# Side-chain preferences at a nanobody interface with a DUF1858 protein

The starting design is a 116-residue nanobody (VHH) modelled against a largely hydrophobic surface of a bacterial DUF1858 domain-containing protein. All structures and mutation effects described here come from computation, with no experimental measurement.

Target sequence: MIRYDKESEMDKKTIDLQKTVHALCSADPELAPLLAELGFTEIVKPIMLNTVGKVMTLPKGAAMRGIALPTIIRTLESHGYTVIEAPQEEKK

Starting nanobody: QLQLVESGGGLVQAGGSLRLSCTASGSTAVMGWFRQGPGKEREFVAVILVSDGVTYYVDSVKGRFTISRDNAKNTLYLQMNSLKSEDTAVYYCAAIPTLLRMPFYWGKGTRVTVSS

Structure prediction before any mutation:
């Protein structure tokens, strides 16, 4: 099921998978502890968040660390987040 | 345990160039360079994602330093051009391995001294 509902409902409880970890945690500082619980303990430390986090996304981090992306999504949703992945304008 | 072996440090005059190398003993997901100048805290220099080659640099080195990687040799490079005295530091290779729950690893560092 594709989640395109209410494209304008971007707030602190919406997570766009295309955004960097730095951007997500900057918009919602409470996200960092949750990501640490999911196994992203190094990226959420300030030094890494402000460096690696500027090029890392949750799908990339999941793939690199061997964490199932659906598990990440379900955990975020269980904490009240709406998870989206905005479609690219062109399709391959 | 992931091992990082650095080389290429030395003494160079301001305006000069130097290339640092770091060879990793195992599979990595992220590699980068940090540095610690005299009396300063360790600071970020540059990072590269292994999977797609995307890079990020601290502003003070943009246009002067280039991070790159040779995938076949599992070797990370830092090309440093237009060196300034402020670049004097011990440069540390750093890596995150691909394995789940593995820590972030540091090399022992290589010293770069830029004289005026």
């Amino acid at each position: 099921m594709i989640r395109y509902d209410k494209e304008s409902e971007m707030d602190k409880k919406t997570i766009d998978l295309q955004k960097t970890v730095h951007a997500l945690c900057s918009a919602d500082p409470e996200l960092a502890p949750l990501l640490a619980e999911l196994g992203f303990t190094e990226i959420v430390k300030p030094i890494m968040l402000n460096t690696v986090g500027k090029v890392m996304t949750l799908p990339k981090g999941a793939a690199m660390r061997g964490i199932a992306l659906p598990t990440i999504i379900r955990t975020l949703e269980s904490h009240g987040y709406t998870v989206i992945e905005a479609p690219q304008e062109e399709k391959k | 345990q992931l091992q990082l072996v650095e080389s290429g440090g030395g003494l160079v005059q301001a305006g000069g160039s130097l290339r640092l190398s770091c060879t990793a003993s195992g599979s990595t997901a992220v590699m980068g360079w940090f540095r610690q100048g005299p009396g300063k805290e360790r600071e970020f220099v540059a990072v590269i994602l292994v999977s797609d080659g995307v890079t990020y640099y601290v502003d003070s080195v943009k246009g002067r330093f280039t991070i790159s990687r040779d995938n076949a040799k599992n070797t990370l490079y830092l090309q440093m051009n237009s060196l300034k005295s402020e670049d004097t530091a011990v440069y540390y290779c750093a890596a995150i391995p691909t394995l789940l729950r593995m820590p972030f690893y540091w090399g022992k560092g290589t010293r770069v001294t830029v004289s005026s």

Residues are numbered sequentially along each chain, not by an antibody scheme. In the binder's first variable loop, Ala29 and Val30 rest on target Met64 and Val52, respectively. Binder Leu49, Val54 and Tyr56 gather around target Val55. Binder Tyr56 also hydrogen-bonds to target Lys54, and binder Asp52 forms a salt bridge with target Lys60. The binder's framework residues Phe34 and Phe44 meet target Ile47 and Thr51. In its third loop, Leu100 lies against target Arg65 and Ile67, and Phe104 against target Met48.

## The target face from Met48 to Ile67

Each variant is built on the template, meaning the best design so far, and compared with it. The first has aspartate in place of Met102, which grazes target Arg65, and lysine in place of Phe104, which rests on target Met48. Predicted affinity is essentially unchanged, and the starting design remains the template. Asp102 lies near the like charge of target Glu42, Lys104 hardly reaches target Met48, and binder Leu100 leaves target Ile67. The contacts do not explain why this costs so little.

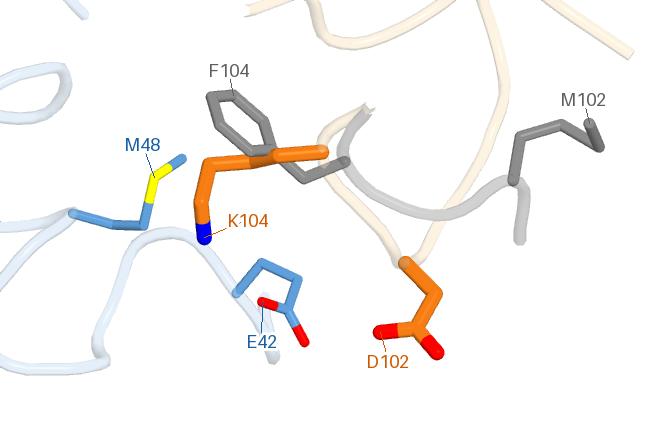
Aspartate in place of Met102 and lysine in place of Phe104 near target Glu42 and Met48, with the old binder laid onto the new pose; old side chains are gray, new ones orange and target residues blue. In every panel, a dashed line is a polar contact in that particular model; only those that persist from model to model count as bonds in the text.

The next variant has leucine in place of Val30, which contacts target Val52, and aspartate in place of Leu100, which contacts target Arg65 and Ile67. It is predicted to bind more weakly and is set aside. No reliable binding geometry emerges, so the loss cannot be traced to either mutation.

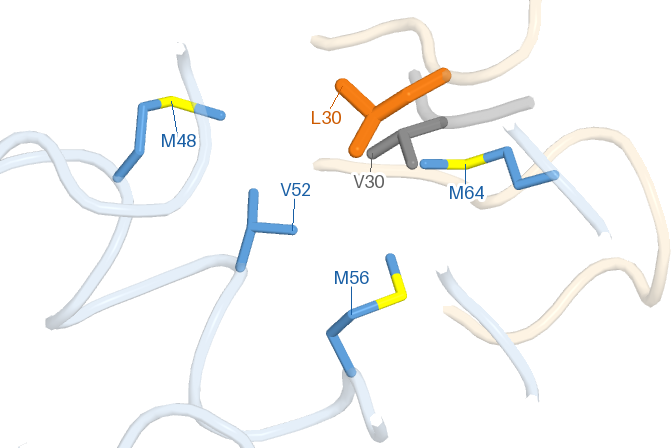
Leucine in place of Val30, with target Met48, Val52, Met56 and Met64.

Serine in place of Thr55 accompanies leucine in place of Tyr56. The threonine skims target Val55, while the tyrosine covers target Thr51, Lys54 and Val55. This variant is predicted to bind about as tightly as the template, which stays. Ser55 remains marginal, and Leu56 keeps target Thr51 and Lys54 but loses Val55 and the hydrogen bond. That bond appears dispensable in this pose, perhaps because water can satisfy the lysine equally well.

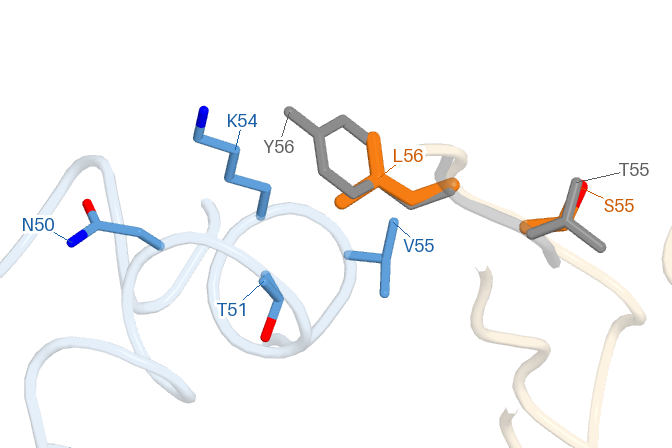
Leucine in place of Tyr56 and serine in place of Thr55, with target Asn50, Thr51, Lys54 and Val55.

Methionine in place of Val47 and valine in place of Leu99 alter residues that only brush target Val52 and Arg65, respectively. Predicted affinity falls, and neither mutation is kept. The nanobody's placement becomes uncertain, an effect that the faint original contacts do not account for.

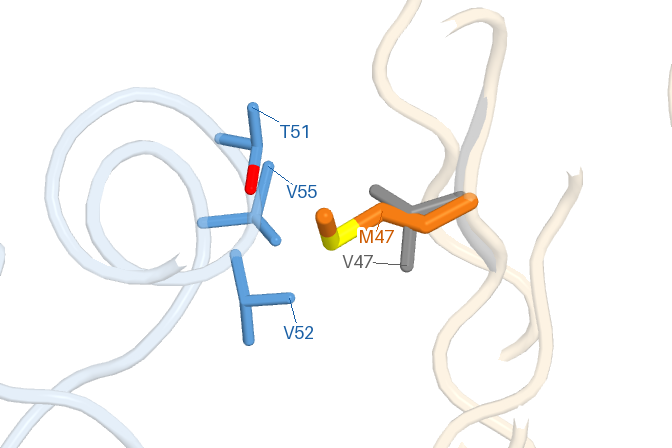
Methionine in place of Val47, laid onto the template's pose beside target Thr51, Val52 and Val55.

Another variant carries tyrosine in place of Val54, which sits on target Val55, and lysine in place of Arg101, which lightly touches target Arg65. It is a poorer predicted binder and is dropped. The model gives no dependable pose. A tyrosine ring may be too bulky for the valine's site, but its effect cannot be separated from the lysine's.

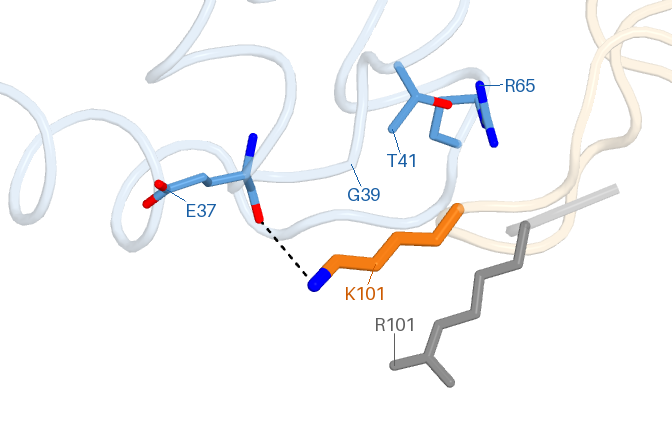
Lysine in place of Arg101, with target Glu37, Gly39, Thr41 and Arg65.

## The binder's third loop and Tyr56

Alanine in place of Leu100 shortens the side chain lying on target Arg65 and Ile67, while arginine in place of Pro103 changes a residue with no consistent target contact. Predicted affinity rises, and this variant becomes the template.

The nanobody shifts on the target. Ala100 makes a backbone hydrogen bond to target Arg65, and Arg103 lies against target Glu42. Binder Phe34, Val47 and Met102 gain packing with target Thr51, Val55 and Ile43, respectively. Arginine plausibly suits its acidic neighbor, and removing a proline may let the loop settle differently, but the gain belongs to the pair.

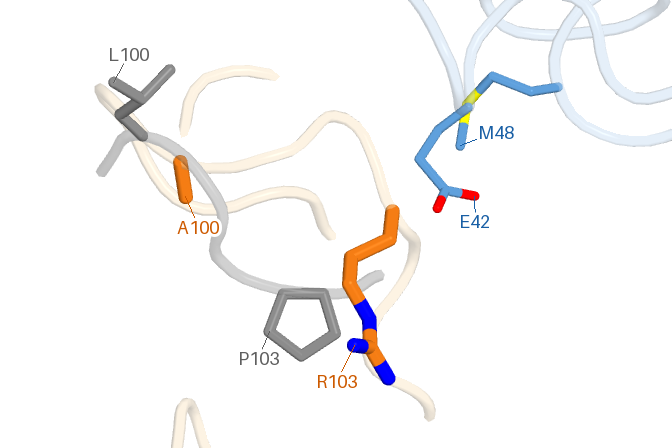
Alanine in place of Leu100 and arginine in place of Pro103, with target Glu42 and Met48 and the old binder laid onto the new pose.

In the shifted pose, binder Tyr56 leans on target Lys54, and binder Phe104 covers target Met48 and Val52. With phenylalanine in place of Tyr56 and serine in place of Phe104, the design is expected to be a weaker binder and is not retained. Phe56 preserves the lysine contact, but Ser104 finds no stable partner, and binder Ile96 loses target Met48. Lost hydrophobic cover around that methionine is the likelier cause, suggesting that Phe104 matters more here than in the starting pose.

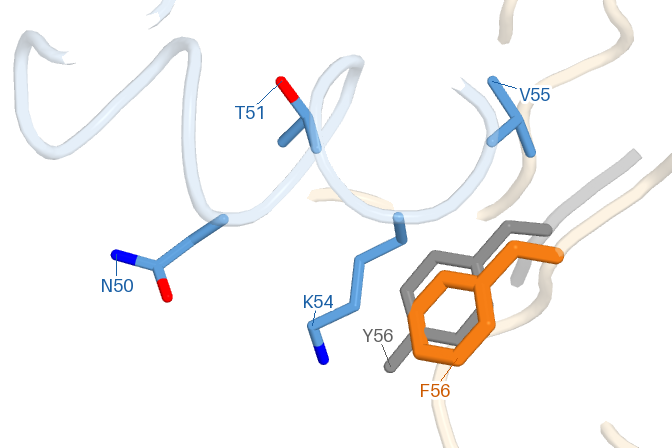
Phenylalanine in place of Tyr56, with target Asn50, Thr51, Lys54 and Val55.

Phenylalanine in place of Leu99 comes with aspartate in place of Ala100. The old residues make backbone hydrogen bonds to target Met64 and Arg65, respectively. The variant is predicted to bind more tightly, and both mutations are carried forward. Both bonds persist, and Phe99 adds packing against target Met64. The ring may supply the gain, although a negative charge near target Arg65 could also help in this pose.

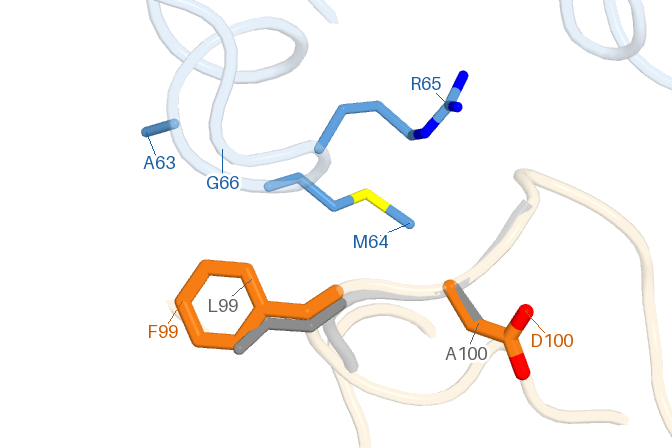
Phenylalanine in place of Leu99 and aspartate in place of Ala100, with target Ala63, Met64, Arg65 and Gly66.

Binder Met102 now nestles among target Phe40, Ile43, Met56, Gly61, Met64 and Arg65, while binder Phe104 still covers target Met48 and Val52. With leucine in place of Met102 and isoleucine in place of Phe104, predicted affinity falls sharply, so the template stands. No well-defined complex results. Both replacements are hydrophobic but branched, which suggests that shape matters at one or both sites.

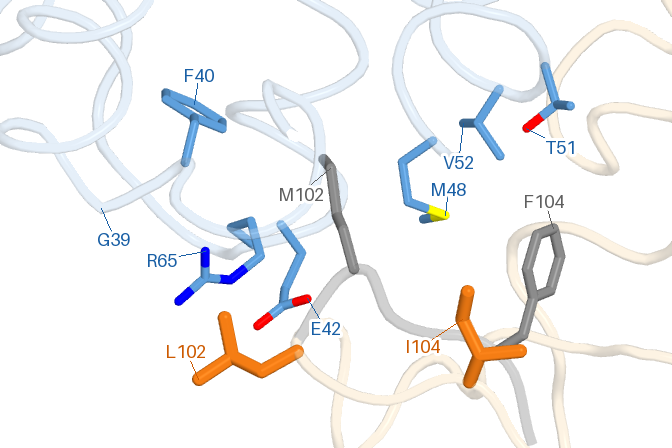
Leucine in place of Met102 and isoleucine in place of Phe104, laid onto the template's pose near target Phe40, Glu42, Met48, Val52 and Arg65.

## The hydrophobic patch around target Val52

Phenylalanine in place of Val30, which touches target Val52 and Met64, is paired with leucine in place of Thr55, at the fringe of target Val55. The result is a better predicted binder and the new template. Phe30 spans target Val52, Val55, Met56 and Met64, whereas Leu55 stays peripheral, so the ring's wider nonpolar coverage is the probable reason.

Other contacts rearrange. Binder Met102 gains target Glu42 and loses target Met56, binder Phe104 gains target Thr51, and binder Ala29 and Ile96 no longer pack against target Met64.

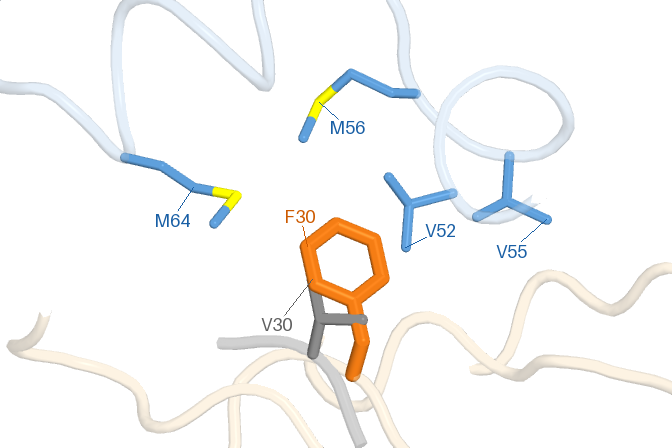
Phenylalanine in place of Val30, with target Val52, Val55, Met56 and Met64.

Methionine in place of Phe30 changes the residue spanning this patch, and tryptophan in place of Tyr56 changes one that lies along target Lys54 and hydrogen-bonds to it. The variant is predicted to bind far more weakly and is discarded. It cannot be placed reliably on the target. Methionine may cover the patch less well, tryptophan may crowd its site, or both.

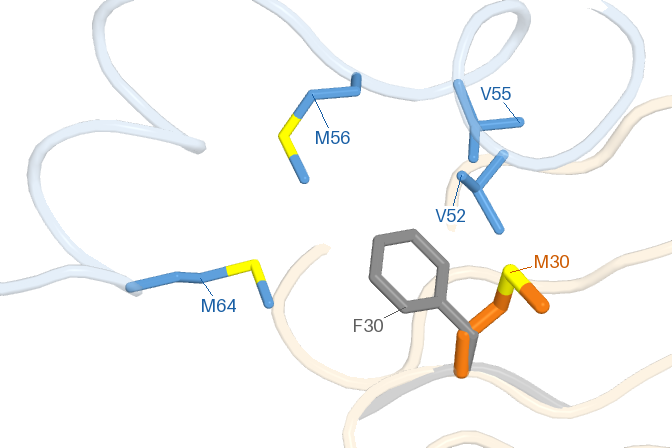
Methionine in place of Phe30, laid onto the template's pose with target Val52, Val55, Met56 and Met64.

Valine in place of Phe30 restores the original residue over the patch, alongside leucine in place of Met102, which in this template contacts target Glu42, Ile43 and Met48. This is a much poorer predicted binder, and the template is unchanged. Val30 reaches only target Val52, and Leu102 sits instead by target Phe40, Met64 and Arg65. Binder Phe104 loses target Thr51. Binder Ala29 and Phe99 regain contacts with target Met64, as binder Arg103 does with target Glu42, but these apparently cannot offset the thinner cover of the patch.

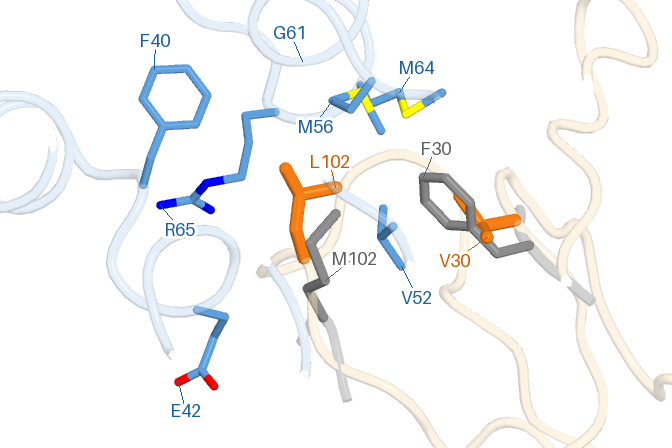
Leucine in place of Met102 and valine in place of Phe30, with target Phe40, Glu42, Val52, Met56, Met64 and Arg65.

Alanine in place of Val54, a neighbor of target Val55, is combined with phenylalanine in place of Met102, which lies against target Glu42, Ile43 and Met48. The variant is expected to be a stronger binder and takes over as the template. Ala54 still meets target Val55, while Phe102 keeps the methionine's partners and adds target Val52. The broad, rigid ring probably fills this site more completely, though the alanine may contribute.

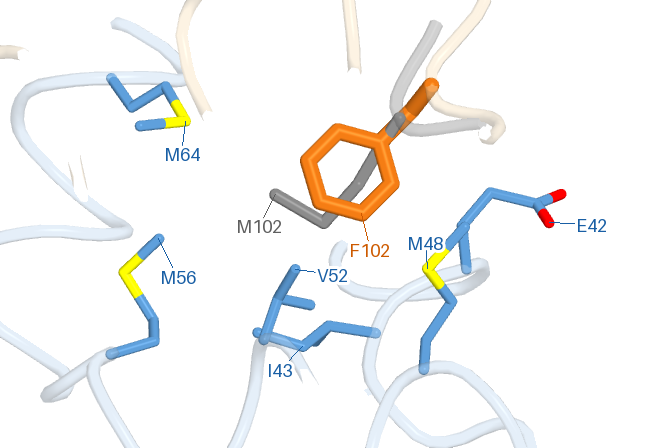
Phenylalanine in place of Met102, with target Glu42, Ile43, Met48, Val52, Met56 and Met64.

Isoleucine in place of Phe30 and leucine in place of Phe102 alter residues that share target Val52 and extend to target Met56 and Met48, respectively. Predicted affinity falls, and the phenylalanines stay. Ile30 loses target Val55 and Met56, and Leu102 loses target Met48 and Val52. The smaller aliphatic side chains seem unable to match the rings' reach.

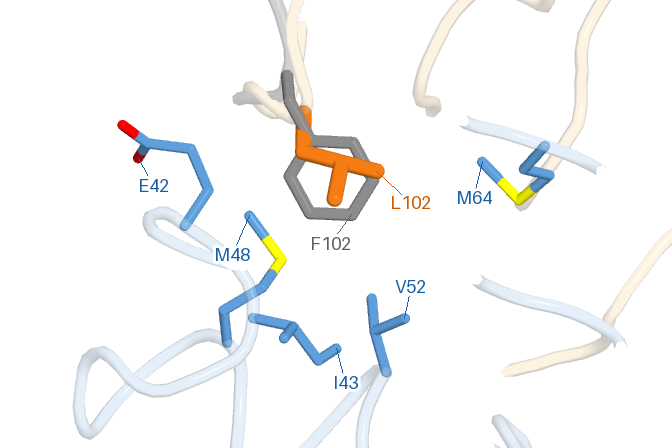
Leucine in place of Phe102, with target Glu42, Ile43, Met48, Val52 and Met64.

Threonine in place of Ala29, now only glancing target Met64, comes with tyrosine in place of Phe104, which contacts target Met48, Thr51 and Val52. The design is expected to be a far weaker binder and is not adopted. No trustworthy pose is available. Burying a hydroxyl against a mostly nonpolar surface could be costly, but the threonine could also disturb the first loop.

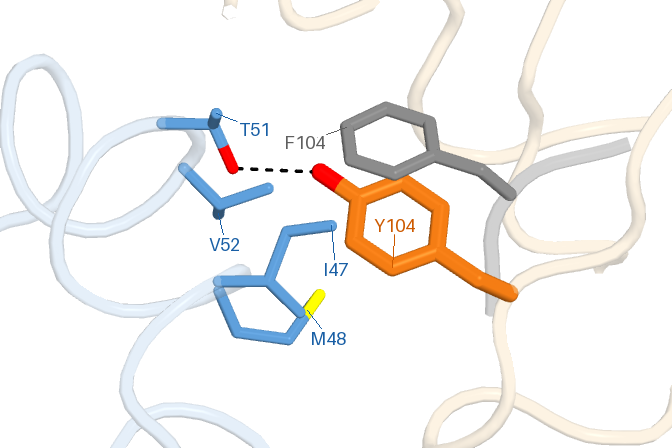
Tyrosine in place of Phe104, with target Ile47, Met48, Thr51 and Val52.

Leucine in place of Phe30, which covers target Val52, Val55, Met56 and Met64, is paired with tryptophan in place of Tyr56, the partner of target Lys54. Predicted affinity falls steeply, leaving the template as it is. The binding geometry is again unresolved. Both variants containing Trp56 also lack Phe30, so added bulk at one site cannot be distinguished from lost coverage at the other.

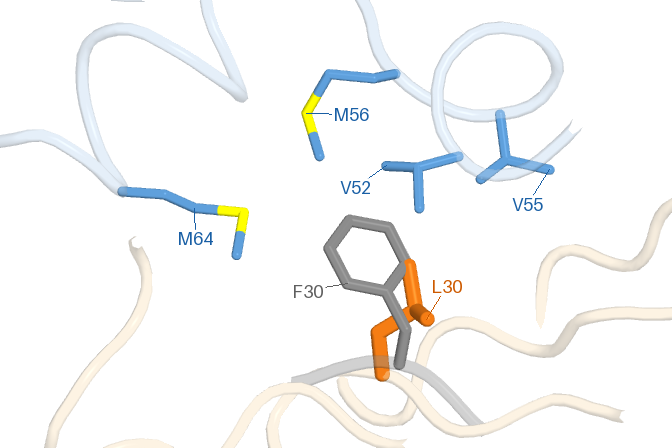
Leucine in place of Phe30, with target Val52, Val55, Met56 and Met64.

## The interface as a whole

The best design is the variant that introduces Ala54 and Phe102, and it also inherits Phe30, Leu55, Phe99, Asp100 and Arg103. It is predicted to bind far more tightly than the starting nanobody, and its interface is modelled with confidence.

Final sequence: QLQLVESGGGLVQAGGSLRLSCTASGSTAFMGWFRQGPGKEREFVAVILVSDGALYYVDSVKGRFTISRDNAKNTLYLQMNSLKSEDTAVYYCAAIPTFDRFRFYWGKGTRVTVSS

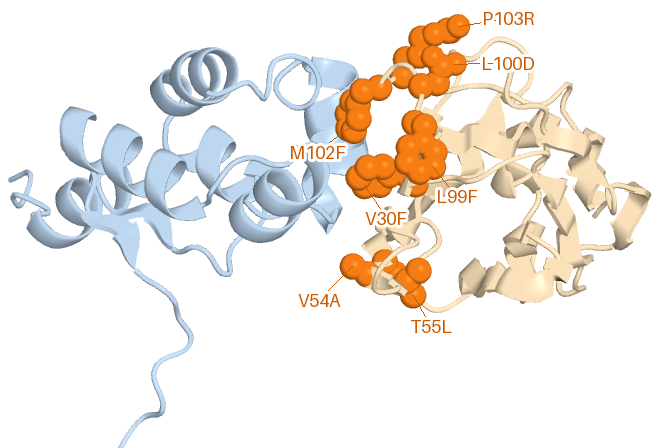
The whole final complex, with the target pale blue, the binder pale orange and side chains that differ from the start as orange spheres.

The predictions chiefly favor broad aromatic cover around target Val52, supplied by phenylalanine at binder positions 30, 102 and 104. Phe30 extends to target Val55, Met56 and Met64, Phe102 to target Glu42, Ile43 and Met48, and Phe104 to target Met48 and Thr51. Nonpolar binder residues surround them: Phe34 and Phe44 on target Thr51, Ile96 on target Met48, and Val47, Leu49 and the small Ala54 on target Val55.

The target's lysines take polar partners, with binder Asp52 pairing with Lys60 and binder Tyr56 hydrogen-bonding to Lys54. Binder Phe99, Asp100 and Arg103 arrive with predicted gains but are not among the final design's firm contacts, so their roles are less certain.

Once the pose has shifted, the predictions disfavor aliphatic replacements for Phe30, leucine at binder position 102, and serine, isoleucine or tyrosine at 104. Variants with tyrosine at 54 or tryptophan at 56 also fare poorly. Because every mutation is tested with a partner, these individual preferences remain inferences. Together they favor keeping the phenylalanine rings on the hydrophobic patch and avoiding extra bulk at binder positions 54 and 56.